# Editing a nanobody against a bacterial plasmid stabilization protein

The starting design was a 122-residue nanobody (VHH) that could not be placed with confidence on its target, a bacterial plasmid stabilization protein. All structures here were computed, and all effects on binding were predicted from them rather than measured.

Target sequence: MKLIIAPLARLDLLEIGDYIASDNIPRAETFVSELMDRCESLLNAPLSGRPRYDLLPGFRSVPYGRYVIFYTLSDAVVRIERILHGARNLAAIFDNDN

Starting design: QVQLVESGGGLVQPGGSLRLSCAASGRDSGRFDLFIPAWFRQAPGQGLEAVATIDILLDTTYYADSVKGRFTISRDNSKNTLYLQMNSLRAEDTAVYYCAAKGRFRRGYSYWGQGTLVTVSS

Co-folded model of the target and the binder:
Amino acid sequence: MKLIIAPLARLDLLEIGDYIASDNIPRAETFVSELMDRCESLLNAPLSGRPRYDLLPGFRSVPYGRYVIFYTLSDAVVRIERILHGARNLAAIFDNDN
Amino acid sequence: QVQLVESGGGLVQPGGSLRLSCAASGRDSGRFDLFIPAWFRQAPGQGLEAVATIDILLDTTYYADSVKGRFTISRDNSKNTLYLQMNSLRAEDTAVYYCAAKGRFRRGYSYWGQGTLVTVSS
């Protein structure tokens, strides 16, 4: 089982870290690390996320704090598609990405 | 914490090639996606020069103008090792080369290797 962080999810991580670092650099580091650890944990339980087919075909999500990790599965790959703040308008975000 | 150990330095003729390695070890050594690793160098009597960096999260690289097209930075995540491939070496590349890393959101480099000497001479 292999983990891939999609380009948009990589930018999401940087955005999250930059937001926290404007006030608390050590916390930005630990939180990005925690998000990465949460993403890696999906390799051991890839079906554990909530299906989110209401947003996009094949999407699943798991929460971490106020953020939601969106991912897809293929045979040997967990692909992290987005990491978004839970208060955002998710339907609008995913309509634009389509 | 992260410990960095360079290897691969030595004596080489102008036009030659060397590959430097930097092994990362320690409790946090697998966190190179949270750190931006780099190669620095210091020639005799000169200040410290940033040679190349690689941002593994963003999949981007930076090179000093003096080495562009000749040097390539890369990483093997499975071996937790950073590389600097140095081709078409010149006398002015003679320096002690250092592996370093900074936290992604930090200003300065906090982790440094001991250095490895590269001498380019006939």

Residues were numbered sequentially along each chain, not by an antibody scheme. Each mutant was made from, and compared with, the best design so far, called the working design.

## The binding loops, CDR1 to CDR3

The first mutant combined L to I at position 34 in CDR1 with F to L at position 105 in CDR3. Neither original residue had reliable contacts. The pair rendered the binder less potent in the prediction. Its placement remained uncertain, and the two effects could not be separated.

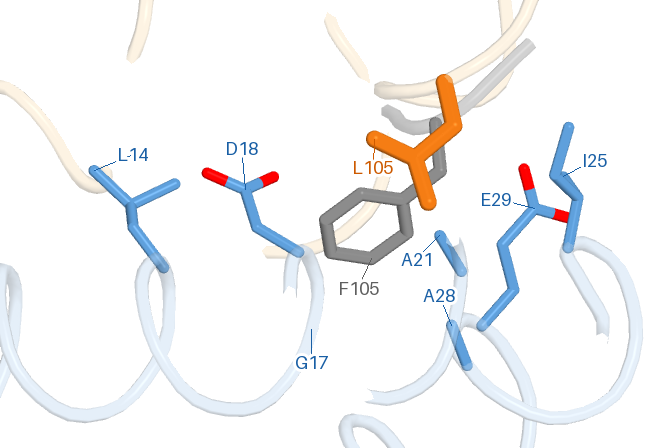
F to L at position 105, with the old side chain gray, the new one orange and target L14, G17, D18, A21, I25, A28 and E29 blue. Dashes in these pictures mark polar contacts in a single prediction; some don't hold up in repeat predictions, and the text doesn't count them.

R to F at position 31 in CDR1 was paired with T to V at position 60 in CDR2, again at sites with unknown contacts. This mutant was predicted to be a worse binder than the working design. No dependable binding geometry emerged to explain why.

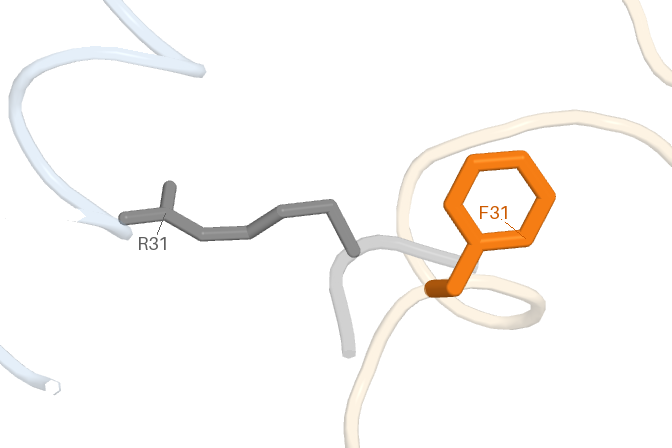
R to F at position 31, with the old binder overlaid on the new pose and no target residue close enough to draw.

G to D at position 108 replaced a CDR3 glycine with no assignable partner. It seemed to enhance predicted affinity and was carried forward. The binder now had a defined position against a helical surface of the target, although D108 made no consistent contact. Aspartate allows less backbone freedom than glycine and may have steadied the loop.

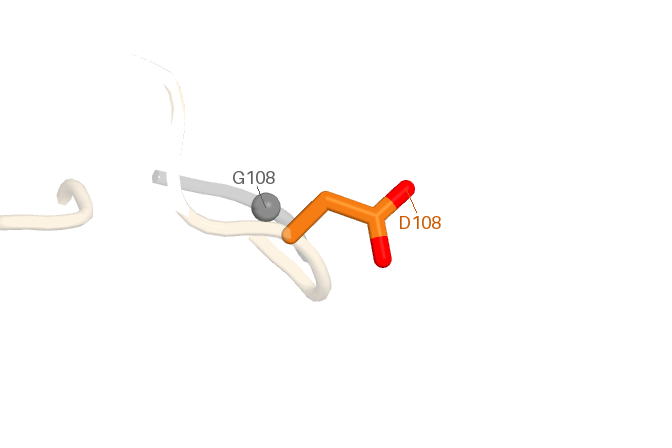
G to D at position 108, with no target residue close enough to draw.

## The target's acidic residues and the surface around its L14

D to R at position 33 reversed the charge of a CDR1 residue that grazed target M36. The edit rendered the binder less potent in the model, and its placement became uncertain. The new arginine may have competed with binder R31, which already paired with target D37 and E40.

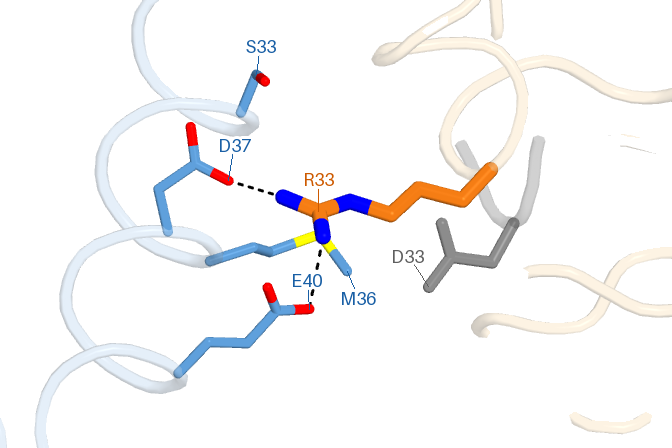
D to R at position 33, with target S33, M36, D37 and E40.

R to F at position 31 was then tried alone. Besides its salt bridges to target D37 and E40, R31 had rested against M36. The mutant was predicted to be a far worse binder than the working design. It could not be reliably positioned, and phenylalanine's inability to form salt bridges may have contributed.

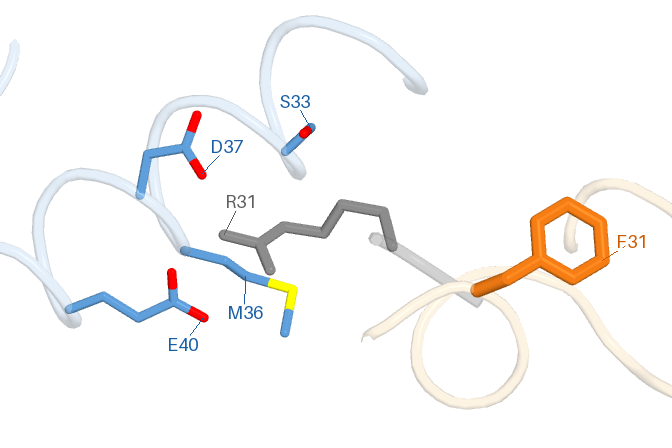
R to F at position 31, overlaid on the earlier pose, with target S33, M36, D37 and E40.

L to I at position 57 altered a CDR2 residue that lay against target R10 and L14 and hydrogen-bonded to R10 through its backbone. It seemed to diminish predicted affinity sharply. No clear binding geometry remained, perhaps because isoleucine branches closer to the backbone and fitted this site poorly.

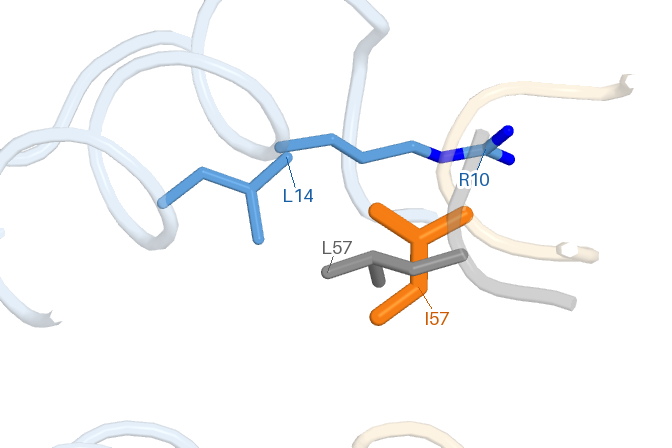
L to I at position 57, overlaid on the earlier pose, with target R10 and L14.

The next mutant joined D to R at position 33 with R to V at position 104 in CDR3. D33 had grazed target M36, and R104 had leaned on target L14. Together the edits rendered the binder far more potent in the prediction, and both were kept.

Binder R33 now lay against target M36 and formed a salt bridge with D37, while V104 only brushed target L14. Binder R31 gave up target M36, D37 and E40, and binder L34 and L57 gained contact with target E29 and L13, respectively. Since R33 alone had been unfavorable, the valine evidently mattered, possibly by removing a charge beside a hydrophobic surface, but it was never tried alone.

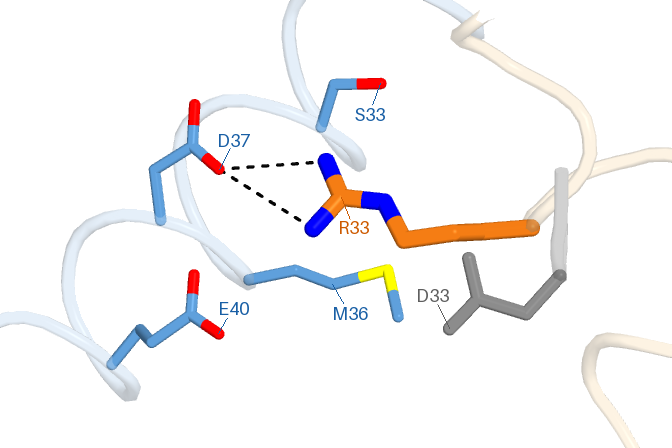
D to R at position 33 in the double mutant, with target S33, M36, D37 and E40.

R to L at position 106 replaced a CDR3 arginine that rested on target I25 and formed a salt bridge with E29. The mutant was predicted to be a far worse binder than the working design. Its placement was unresolved, but the result suggested that a hydrophobic side chain could not substitute for the charge pair.

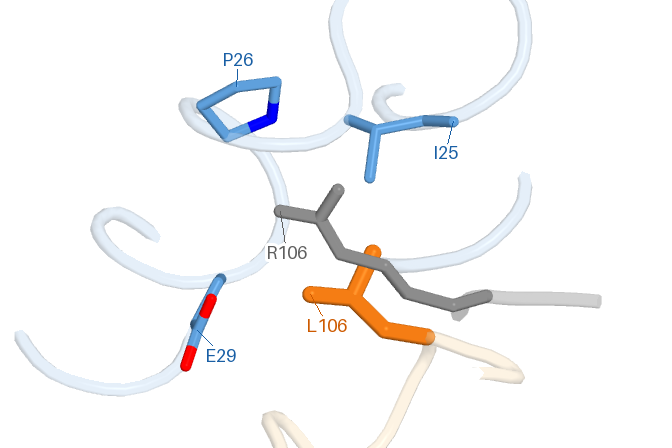
R to L at position 106, with target I25, P26 and E29.

L to F at position 58 enlarged a CDR2 side chain nestled against target R10, L11 and L14. It seemed to diminish predicted affinity greatly. The binder no longer had a dependable position, possibly because the rigid ring was too bulky there.

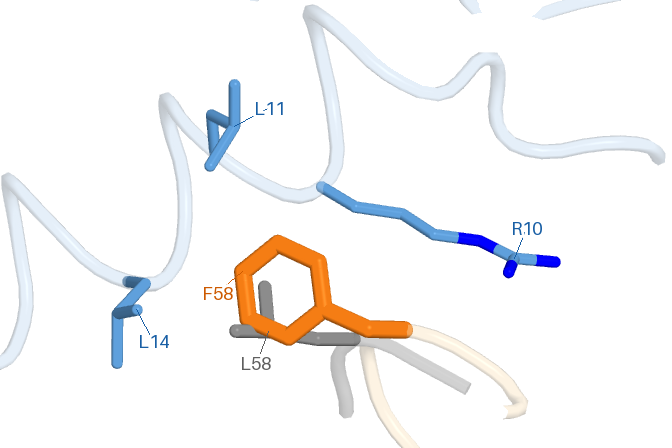
L to F at position 58, with target R10, L11 and L14.

D to F at position 55 changed a CDR2 residue with no consistent target contact. The edit rendered the binder more potent in the model and joined the working design. F55 settled against target L14, probably extending the hydrophobic contact already made there by binder L57 and L58.

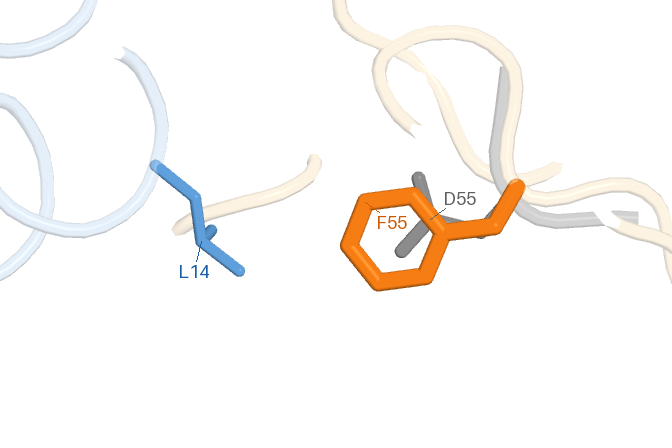
D to F at position 55, with target L14.

## The CDR1 rim and the CDR2 backbone

R to F at position 31 recurred in this working design, where R31 only brushed target E29 and T30. The mutant was predicted to be a far worse binder. F31 found no consistent partner, and binder L34 and L57 lost contact with target S33 and M36, respectively. With no salt bridge to the target at stake, the arginine may have mattered indirectly, through loop shape or charge.

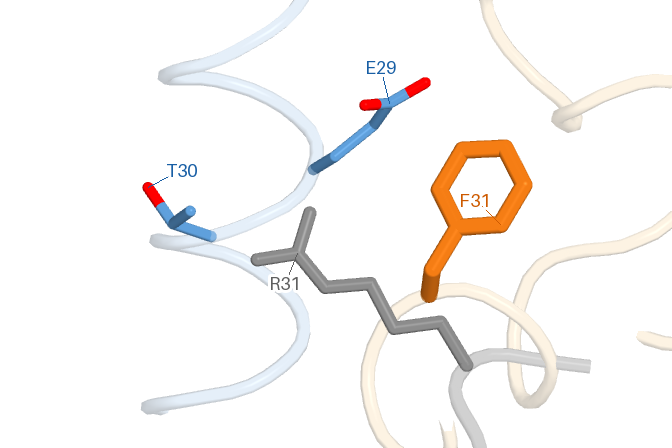
R to F at position 31, with target E29 and T30.

I to T at position 56 altered a CDR2 residue whose backbone hydrogen-bonded to target R10. It seemed to diminish predicted affinity severely. The bond disappeared, and binder F55, L57 and L58 lost their packing against target L14, M36 and R10, respectively. The isoleucine probably helped hold CDR2 in shape.

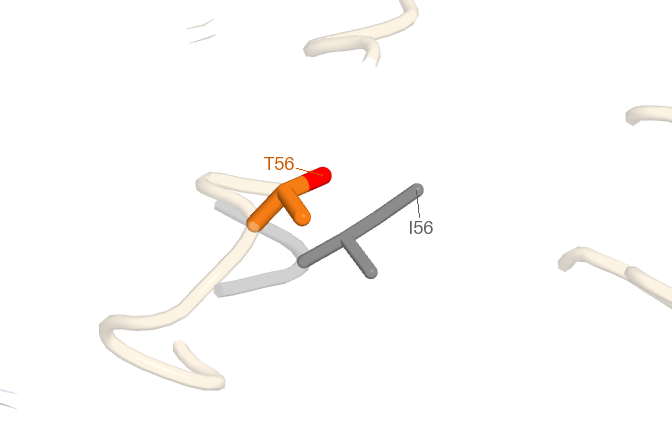
I to T at position 56, with no target residue close enough to draw.

S to A at position 29 was combined with R to F at position 31, both in CDR1. Binder S29 had no regular partner, while R31 grazed target E29 and T30. The edits rendered the binder far less potent in the prediction. A29 remained unengaged, and F31 lay against target S33. That contact apparently did not compensate for the missing arginine.

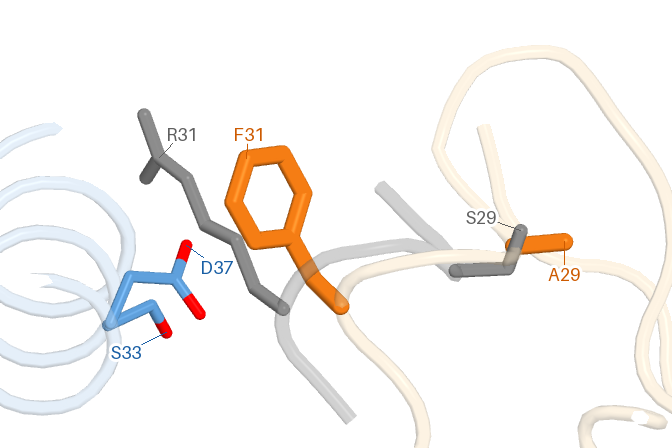
S to A at position 29 and R to F at position 31, with target S33 and D37 and the old binder overlaid on the new pose.

## The target helix around S33 and the interface margins

R to L at position 33 replaced an arginine that by now bridged to target D37 and E40, lay against M36 and hydrogen-bonded to the side chain and backbone of target S33. The mutant was predicted to be a worse binder than the working design. L33 only skimmed target I5, R10 and M36, while binder R31 returned to M36, D37 and E40. Binder L34 lost target E29 and S33, and binder I56 lost its bond to R10. The acidic pair thus appeared better served from position 33 than from 31.

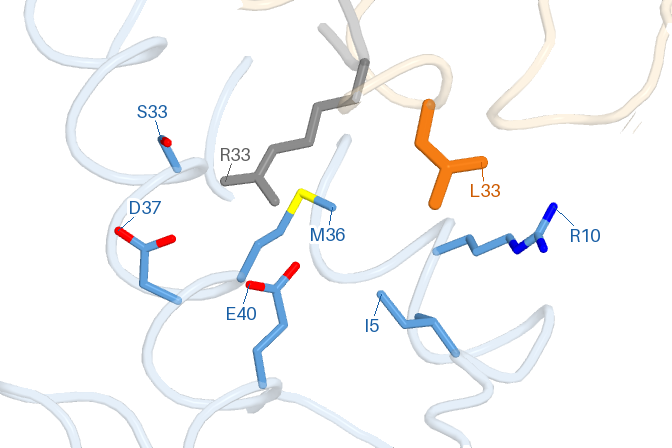
R to L at position 33, with target I5, R10, S33, M36, D37 and E40.

L to R at position 34 put a charge where leucine had rested on target E29, V32 and S33. It seemed to diminish predicted affinity. R34 contacted target S33 and M36 and bridged to D37 and E40, and binder L57 gained target V32. However, binder R33, F55 and L58 lost packing against target M36, L14 and R10, respectively, which probably outweighed the new salt bridges.

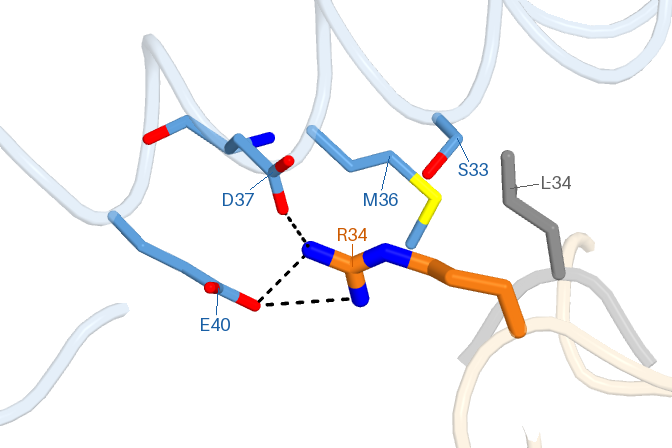
L to R at position 34, with target S33, M36, D37 and E40 and the old binder overlaid on the new pose.

K to R at position 102 exchanged a CDR3 lysine that had no lasting target contact. It rendered the binder neither more nor less potent in the model and was not kept. R102 was equally unengaged, consistent with a tolerated swap that preserved charge.

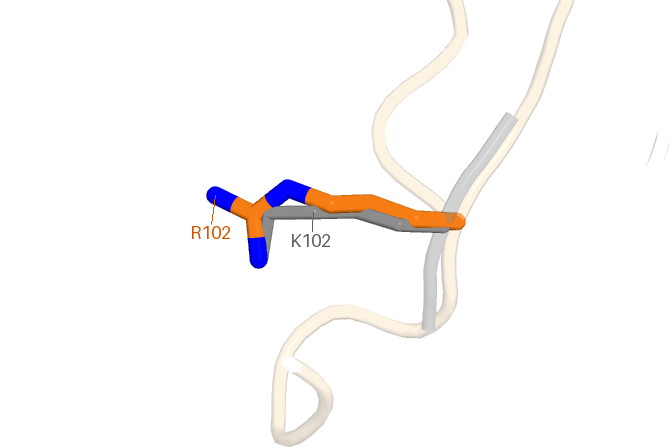
K to R at position 102, with no target residue close enough to draw.

R to F at position 31 was paired with I to T at position 56. R31 had brushed target E29 and T30, and the I56 backbone had bonded to target R10. The mutant was predicted to be a far worse binder than the working design. F31 had no stable contact, T56 merely grazed R10, and binder L57 lost target M36. Each edit had been very unfavorable alone, so both probably contributed.

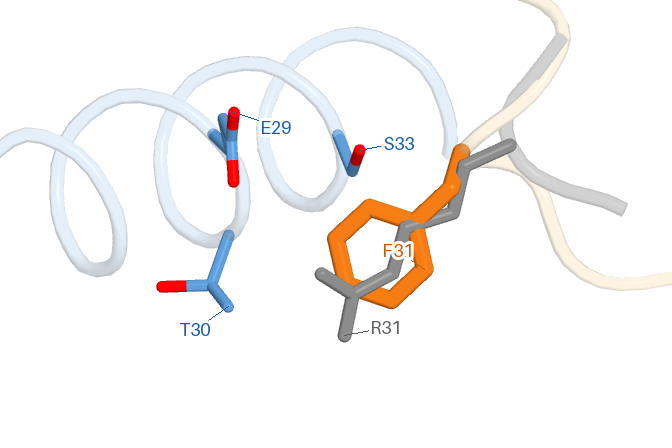
R to F at position 31, with target E29, T30 and S33.

## The whole interface

The best design carried D to R at position 33, D to F at position 55, R to V at position 104 and G to D at position 108. It was predicted to bind far better than the starting design, through a confidently modelled interface.

Final design: QVQLVESGGGLVQPGGSLRLSCAASGRDSGRFRLFIPAWFRQAPGQGLEAVATIFILLDTTYYADSVKGRFTISRDNSKNTLYLQMNSLRAEDTAVYYCAAKGVFRRDYSYWGQGTLVTVSS

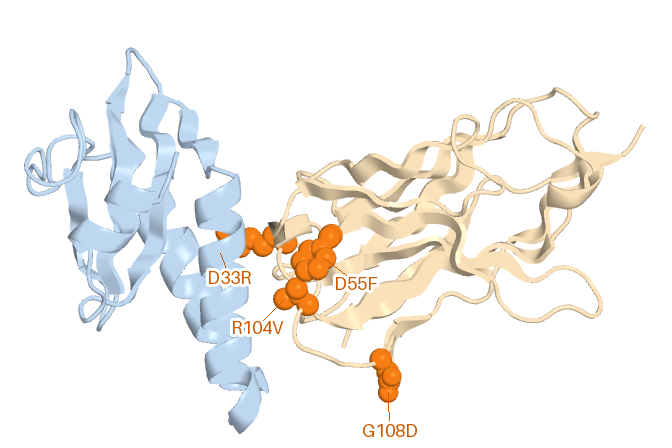
The final complex, with the target pale blue, the binder pale orange and side chains that differ from the start as orange spheres.

The predictions favored hydrophobic packing against the target helices, supported by well-placed arginines: binder R33 for target D37 and E40, and binder R106 for target E29. In CDR2 they favored phenylalanine at 55 and leucines at 57 and 58 around target L14, with the backbones of I56 and L57 bonded to target R10 and binder D59 resting against it. Binder L34 covered target E29, V32 and S33. Binder F105, never edited alone, spanned target G17, D18, A21, A28, E29 and V32. At the margins, the favored binder residues were R31, D108 and, alongside R33, V104.

The predictions argued against leucine in place of either salt-bridging arginine, phenylalanine at 31, threonine at 56 and an added arginine at 34. They also disfavored isoleucine at 57 and phenylalanine at 58, where side-chain shape appeared to count as well as hydrophobicity.